# Fitting an antibody to an acidic helix with a hydrophobic face

A helix that carries carboxylates beside exposed hydrophobic side chains poses a chemical problem: a binder must cover the nonpolar surface without burying charges that have no partner. Such a site, on a KTSC domain-containing protein from Eubacteriales, was the target of an antibody Fv. All structures and binding effects described here were computed, so however plausible, they remain predictions.

Target sequence: MEDINKKFFVQDIPCTIQLQVHQWKVVFSYNGEVVCLKICREGALPEYYVRTAAEWMVEEYLEDRRFEELCQSMS

Starting Fv: VH: QVQLVQSGAEVRKPGASVKVSCKASGDTSTDYILSWVRQAPGQGLEWMGSIRDSSGKAAYAQKFQGRVTITADESTSTAYMELSSLRSEDTAIYYCARPLHLDFALGSWGKGTLVTVSS VL: DIQMTQSPSTLSASIGDRVTITCRASEGVYDYLAWYQQKPGKAPKLLIYKADTLQSGAPSRFSGSGSGTDFTLTISSLQPDDFATYYCQQYDKFPWTFGGGTKLEIK

This is the structural model for those sequences.
Amino acid sequence: MEDINKKFFVQDIPCTIQLQVHQWKVVFSYNGEVVCLKICREGALPEYYVRTAAEWMVEEYLEDRRFEELCQSMS
Amino acid sequence: QVQLVQSGAEVRKPGASVKVSCKASGDTSTDYILSWVRQAPGQGLEWMGSIRDSSGKAAYAQKFQGRVTITADESTSTAYMELSSLRSEDTAIYYCARPLHLDFALGSWGKGTLVTVSS
Amino acid sequence: DIQMTQSPSTLSASIGDRVTITCRASEGVYDYLAWYQQKPGKAPKLLIYKADTLQSGAPSRFSGSGSGTDFTLTISSLQPDDFATYYCQQYDKFPWTFGGGTKLEIK
């Protein structure tokens, strides 16, 4: 049994870690769209780090999107 | 802790350009946004523009569009603001500021650079 | 552009007073509202972000409230160090805009 917490929140956004076809992925919804980010291949990281990596990837995604949205609001 | 060190005071004539630098020191391992805010003597605060350090993408207030250029050199952790076609109304203290982690409120500020535009 | 209307522009108060400063946005900004303190000759200093969250190192006598368009900064018991100019700022949309400031003076 893998000992990771596959469901978590980043900035009140519910996120789920999934293993799909030997790829760890994180899935969440942003602005009404489902977003799926590839974390790593199964076995590429110690599994207890997969949750931490997922959190960082979602945080980076949100920051990038929020800055882009700010820029687009001006044009 | 991130410290923002700005270049020294500048004096310019109308029509000239000025370029102010802002160097980040301390923990600069994360990508971030840098903003430029100015304050004319005895006046309030005015956002000029922001840049995302890693991408080089910048946004500018409409008032300065065409006159301001904000750039970043990630290798030296230094950002620049260049303002052209200077007028006396551009006399101000120019601040760089960095947001908090995971929030865009401006948590760290440079000490400011006085730019004086006079005949 | 979102206009930030801050009131009062000048406020005279005594040490120990409860002080309230208001800020109104011309359109909703959710809770993306910050408060800054500025003393003469110094850069602004962040006090409150996300409308009601106290910045690390800021004195607990400062509090923020509000959402949408109407926001308040409160100083529960005014201290000598609190005489300064205060600015609100929305950071929901570019261009980011500041209120005109409130100068807090000794009565």
């Amino acid at each position: 049994m893998e000992d990771i917490n596959k469901k978590f929140f980043v900035q009140d956004i519910p996120c789920t870690i999934q293993l799909q076809v030997h790829q760890w992925k994180v899935v969440f919804s942003y602005n009404g769209e489902v977003v799926c980010l590839k974390i790593c291949r199964e076995g590429a990281l110690p599994e207890y780090y997969v949750r931490t990596a997922a959190e960082w990837m979602v945080e980076e995604y949100l920051e990038d999107r929020r800055f882009e949205e700010l820029c687009q609001s001006m044009s | 802790q991130v410290q923002l060190v700005q270049s020294g005071a500048e004096v310019r004539k109308p029509g000239a350009s000025v370029k102010v630098s802002c160097k980040a020191s301390g923990d600069t391992s994360t990508d971030y946004i840098l903003s430029w805010v100015r304050q004319a003597p005895g006046q309030g605060l005015e956002w000029m523009g922001s840049i995302r350090d890693s991408s080089g993408k910048a946004a500018y207030a409409q008032k300065f569009q065409g006159r301001v250029t904000i750039t970043a050199d990630e290798s030296t952790s230094t950002a620049y603001m260049e303002l052209s076609s200077l007028r006396s109304e551009d006399t101000a203290i120019y601040y760089c500021a960095r947001p908090l982690h995971l929030d865009f409120a401006l948590g760290s500020w440079g000490k400011g650079t006085l730019v004086t535009v006079s005949s | 552009d979102i206009q930030m209307t801050q009131s009062p522009s000048t406020l005279s108060a005594s040490i120990g007073d409860r002080v309230t400063i208001t800020c109104r946005a011309s359109e909703g900004v959710y809770d993306y509202l910050a408060w800054y303190q500025q003393k003469p000759g110094k850069a602004p200093k962040l006090l409150i972000y996300k409308a009601d969250t106290l910045q690390s190192g800021a004195p607990s006598r400062f509090s923020g409230s509000g959402s949408g368009t109407d926001f308040t900064l409160t100083i529960s018991s005014l201290q000598p160090d609190d005489f300064a100019t205060y600015y609100c700022q929305q950071y929901d949309k570019f261009p980011w805009t500041f209120g005109g400031g409130t100068k807090l003076e000794i009565k």

Antibody residues are marked HC (heavy chain) or LC (light chain) and numbered sequentially along each chain; unmarked residues belong to the target. Each step was compared with the baseline, the best design up to that point.

## The CDR3 loops

Step 1 combined HC P99A and HC L102M in CDR-H3. The proline had no steady target contact, while the leucine lay against E59 and E63. For this variant, binding probably improved, and it became the baseline. The methionine also reached Q11 and L62, with backbone hydrogen bonds to Q11 and E63. HC H101 gained a hydrogen bond to E59, and HC R52 a salt bridge with E63. The alanine stayed out of contact, but removing proline may have let the loop settle, so either replacement could have been responsible.

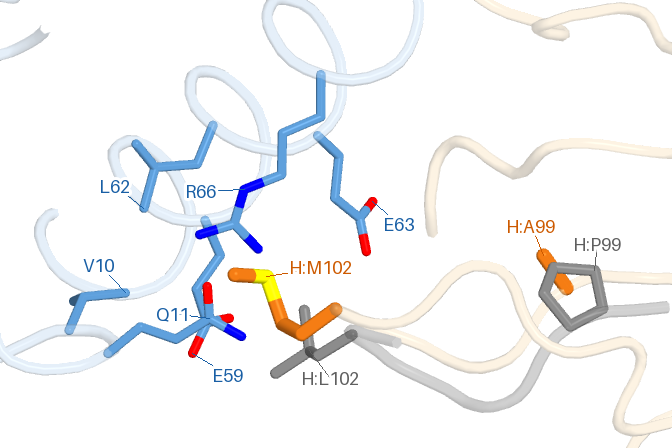
HC L102M and HC P99A near Q11, E59, L62 and E63, with old side chains gray, new ones orange and target residues blue. Each close-up shows one of several predicted models, with close polar atoms joined by dashes; some don't hold up in repeat predictions, and the text doesn't count them.

Step 2 made LC K93H and LC P95V in CDR-L3, where the lysine grazed L70 and S73 and the proline grazed M74. The predicted outcome was a loss of binding, and the pair was dropped. The same faint contacts persisted and did not explain the result. The proline may have helped to shape the loop.

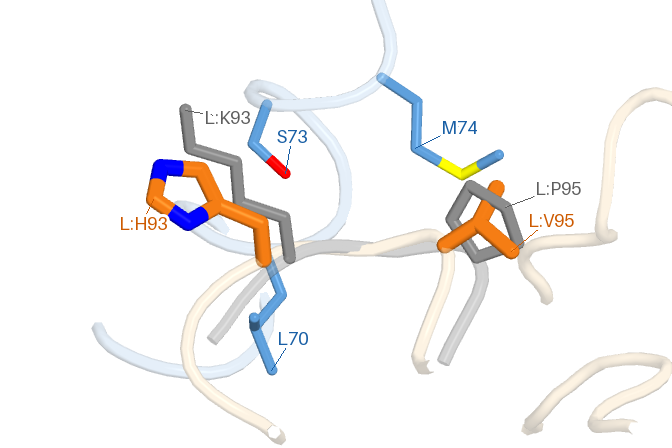
LC K93H and LC P95V beside L70, S73 and M74.

Step 3 paired HC T30S, at a CDR-H1 position with no steady contact, with HC D103G, where the aspartate brushed E63. With these swapped in, the Fv ended up a weaker predicted binder, and the baseline stood. The serine brushed W56 and the glycine R66. HC H101 gained a hydrogen bond to E63, but HC R52 lost its salt bridge there, and HC M102 lost its Q11 hydrogen bond and L62 packing. Glycine may have loosened CDR-H3.

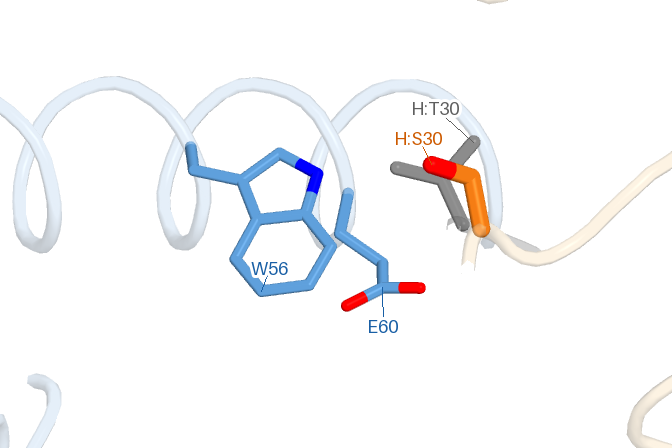
HC T30S with W56 and E60.

## The hydrophobic face and the flanking loops

Step 4 introduced HC A59L and LC P95K. The alanine lightly touched C71 and M74, and the proline M74. Set against the baseline, the variant's predicted binding was far inferior, and it was discarded. No reliable pose emerged, so its contacts were unknown. Added bulk or charge beside M74, or the loss of proline, could have been to blame.

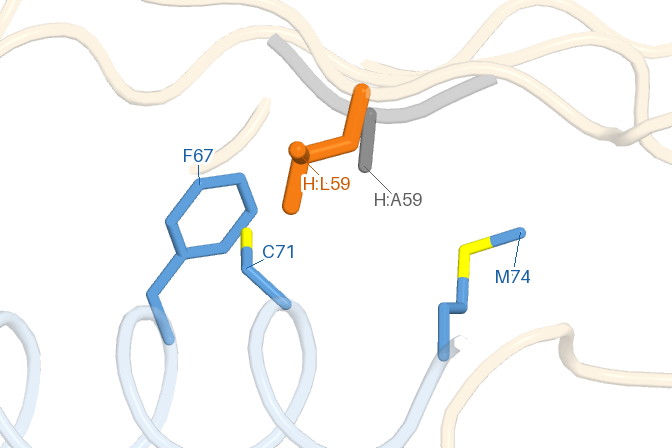
HC A59L laid onto the baseline pose, with F67, C71 and M74.

Step 5 tested HC T30S alone, again replacing a threonine without steady contact. It left predicted binding essentially unchanged and was not kept. The serine rested against W56, apparently to little benefit. This pointed to HC D103G as the likely cause of the loss in step 3.

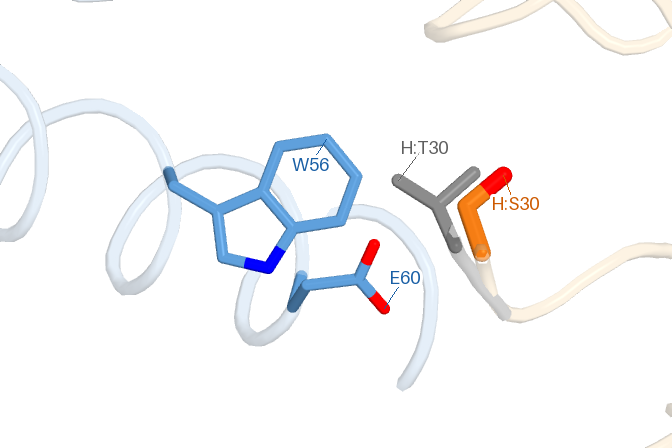
HC T30S as a single replacement, near W56 and E60.

Step 6 made HC S50M and HC K57Y in CDR-H2. The serine skimmed F67, while the lysine lay along F67 and C71 and formed a salt bridge with E68. For this variant, binding probably deteriorated sharply, and it was rejected. The complex could not be modelled with confidence. Tyrosine could not supply the charge that paired with E68, and methionine may have crowded F67, but the effects were not separated.

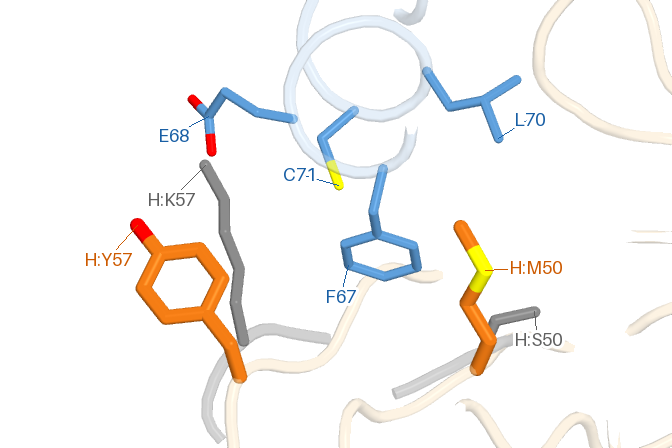
HC S50M and HC K57Y laid onto the baseline pose, with F67, E68, L70 and C71.

Step 7 combined LC Y91F and LC F94Y, removing one hydroxyl and adding another. The tyrosine just reached L70, whereas the phenylalanine sat against F67, L70, C71 and M74. The predicted outcome was a large loss of binding, so neither was retained. There was no dependable pose to inspect. A hydroxyl at LC 94 would plausibly be costly to bury in such nonpolar surroundings, although LC Y91F may also have contributed.

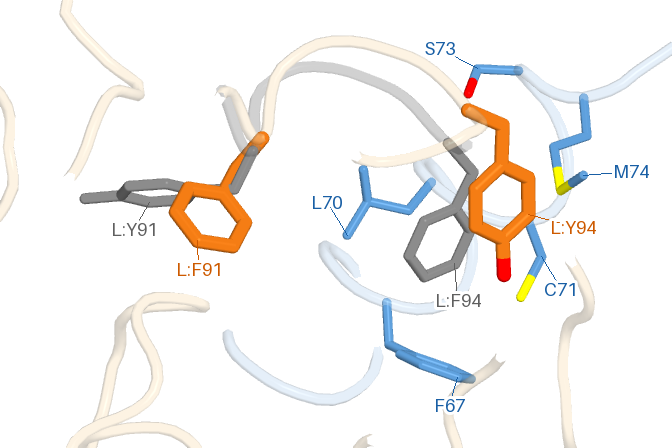
LC Y91F and LC F94Y laid onto the baseline pose, with F67, L70, C71 and M74.

## The acidic patch

Step 8 made HC D31N and HC I33V in CDR-H1. The aspartate pressed against E60, a like charge, and the isoleucine against F67. With both swapped in, the Fv became a stronger predicted binder and the new baseline. The asparagine hydrogen-bonded to E60, and the valine still covered F67, though HC R52 lost its packing on D64. Exchanging a repelled carboxylate for an amide that can donate hydrogen bonds was the likeliest explanation, but it was not tested alone.

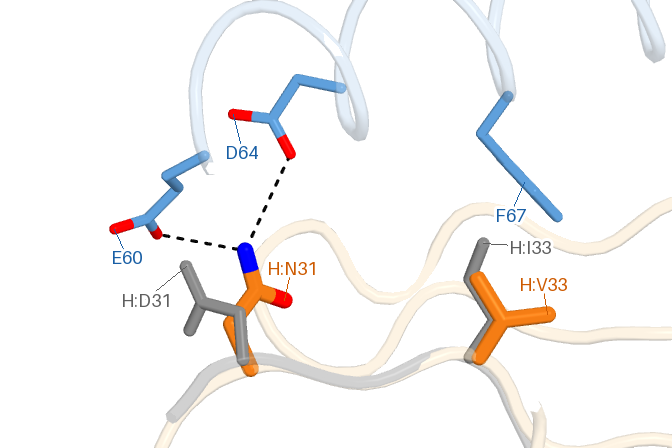
HC D31N and HC I33V with E60, D64 and F67.

Step 9 tried HC R52I, replacing an arginine that leaned on E63 and F67 and formed salt bridges with E63 and D64. Its predicted binding was indistinguishable from that of the baseline, which kept the arginine. The isoleucine packed against D64 and F67, while hydrogen bonds appeared from HC N31 to E63 and from HC S54 to D64. These may have compensated. Exposed salt bridges also often contribute little, because both partners must shed water to form them.

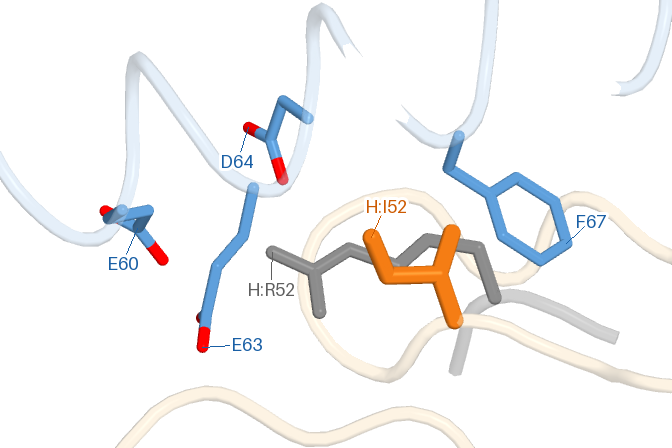
HC R52I with E60, E63, D64 and F67.

Step 10 paired HC H101L with LC Y91W. The histidine packed against and hydrogen-bonded to E59, and the tyrosine now made a backbone hydrogen bond to R66. Together the replacements weakened predicted binding and were set aside. The leucine found no steady contact, the tryptophan only grazed L70, and HC M102 lost its hold on E63. HC S54 gained a hydrogen bond to D64, apparently too little to offset the polar contacts lost at the replaced positions.

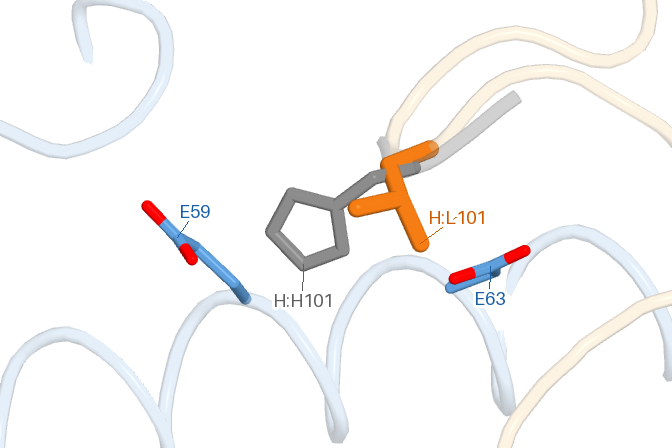
HC H101L with E59 and E63.

## CDR-H3 and the light chain around R66 and L70

Step 11 made HC F104Y, adding a hydroxyl to a ring that lay among E63, R66, F67 and L70. For this variant, binding probably deteriorated greatly, and phenylalanine was retained. The tyrosine kept most of the packing and hydrogen-bonded to the backbone of E63 and F67. However, LC D92 lost its salt bridge and backbone hydrogen bond with R66, and HC H101 its packing on E59. Accommodating the hydroxyl seemingly displaced neighbouring contacts, showing how a new hydrogen bond can cost more than it returns.

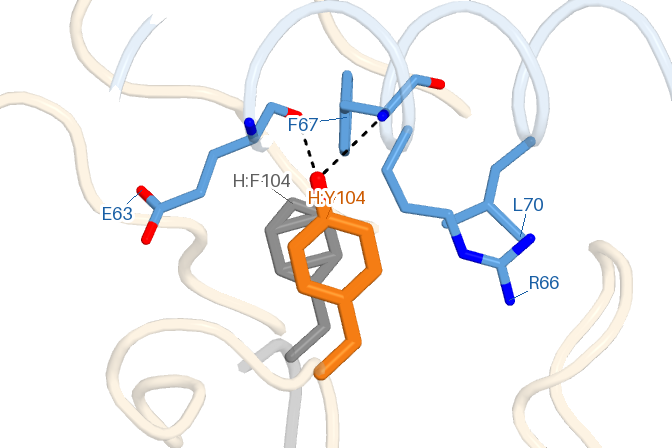
HC F104Y among E63, R66, F67 and L70.

Step 12 combined HC M102Q and HC D103K. The methionine spanned Q11, E59, L62 and E63, and the aspartate brushed E63. The predicted outcome was a loss of binding, and the baseline was kept. The glutamine retained E59 packing and the backbone hydrogen bond to E63 but left Q11 and L62. The lysine merely skimmed Q11, and HC H101 let go of E59. A polar side chain may have suited HC 102 poorly, or the aspartate may have supported the loop, as step 3 suggested.

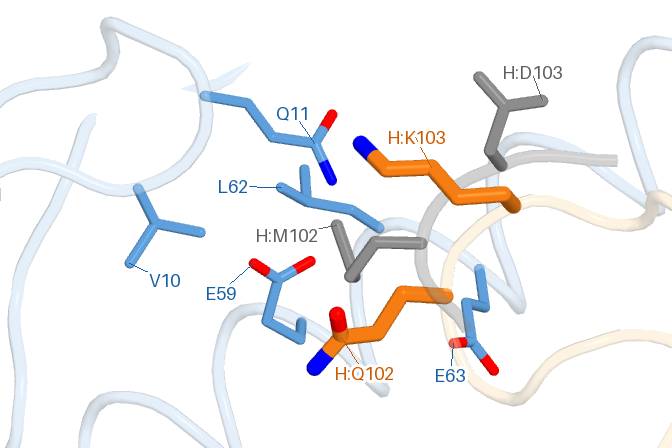
HC M102Q and HC D103K near Q11, E59, L62 and E63.

Step 13 made HC M102L and LC Y32R, replacing the same methionine and a CDR-L1 tyrosine that rested on R66. With these swapped in, the Fv was predicted to bind much like the baseline, and neither was adopted. The leucine kept the backbone hydrogen bonds and packed against E59 and E63, while the arginine made no steady contact. Unless opposing effects cancelled, neither old residue was essential, which cautioned against crediting methionine alone for step 1.

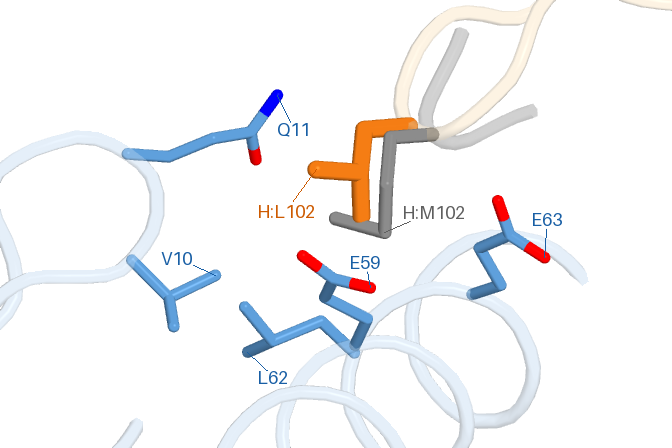
HC M102L near Q11, E59, L62 and E63.

Step 14 tested LC W96Y, where the tryptophan lay against L70. Compared with the baseline, its predicted binding was superior, and it was carried forward. The tyrosine still covered L70, and LC K93 now packed against S73, although HC S50 lost its packing on F67 and LC D92 its salt bridge with R66. The smaller ring may have let CDR-L3 seat more comfortably, but the contacts gave no clear explanation.

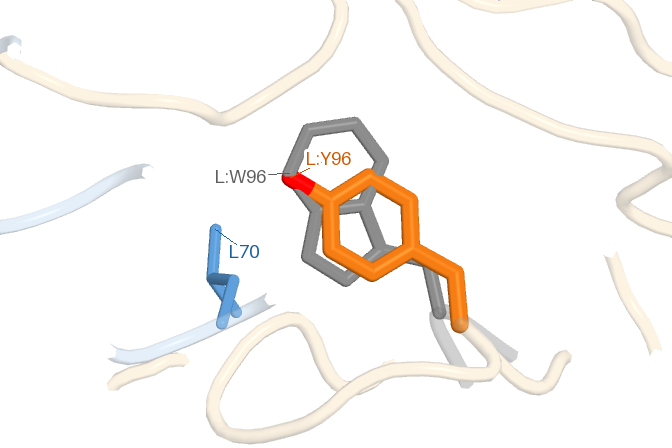
LC W96Y against L70.

Step 15 made LC Y91I, replacing the tyrosine that formed a backbone hydrogen bond to R66. It greatly weakened predicted binding and was rejected. The isoleucine only brushed R66. Some contacts appeared around D64 and F67, but LC Y32 left R66, HC K57 left F67, and HC M102 lost its hydrogen bond to Q11. Since variants carrying phenylalanine or tryptophan here had also fared poorly, albeit with other replacements, tyrosine's particular shape and hydroxyl may have organized the surrounding loops.

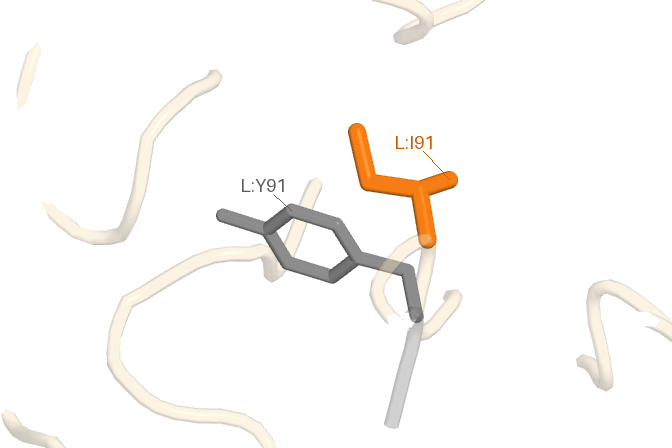
LC Y91I, with no target residue close enough to be drawn.

## The interface as a whole

The best design came from step 14 and carried HC D31N, HC I33V, HC P99A, HC L102M and LC W96Y. It was predicted to bind far better than the starting Fv, with moderate confidence in the modelled interface.

Final Fv: VH: QVQLVQSGAEVRKPGASVKVSCKASGDTSTNYVLSWVRQAPGQGLEWMGSIRDSSGKAAYAQKFQGRVTITADESTSTAYMELSSLRSEDTAIYYCARALHMDFALGSWGKGTLVTVSS VL: DIQMTQSPSTLSASIGDRVTITCRASEGVYDYLAWYQQKPGKAPKLLIYKADTLQSGAPSRFSGSGSGTDFTLTISSLQPDDFATYYCQQYDKFPYTFGGGTKLEIK

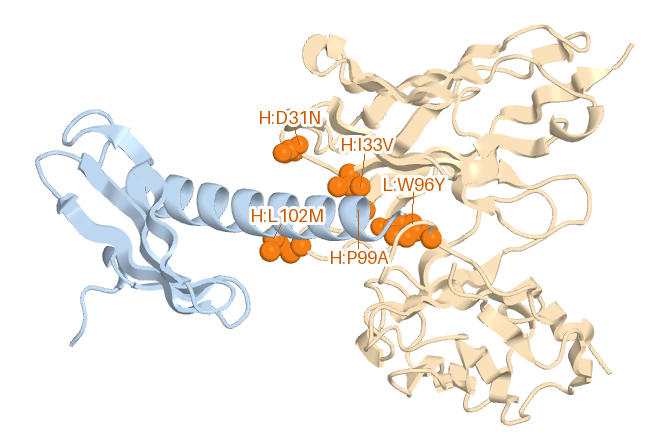
The whole final complex, with the target pale blue, the Fv pale orange and side chains that differ from the start as orange spheres.

The predictions favored a hydrophobic core over F67, L70, C71 and M74, carried by phenylalanines at HC 104 and LC 94 and bordered by HC V33, HC W47 and the smaller aromatic LC Y96. Beside R66 they favored tyrosine at LC 91. Along the acidic patch they favored hydrogen-bond donors, with HC N31 facing E60 and HC H101 facing E59, and nonpolar methionine or leucine at HC 102. HC K57 paired with E68 in all the favored designs, whereas the charge at HC 52 appeared dispensable.

The predictions argued most clearly against a hydroxyl at HC 104 and isoleucine at LC 91. On evidence from paired replacements, they also discouraged a carboxylate facing E60, a hydroxyl at LC 94, extra bulk at HC 50 or HC 59, and replacing HC D103 or LC P95, which hardly touched the target but may have held their loops in shape.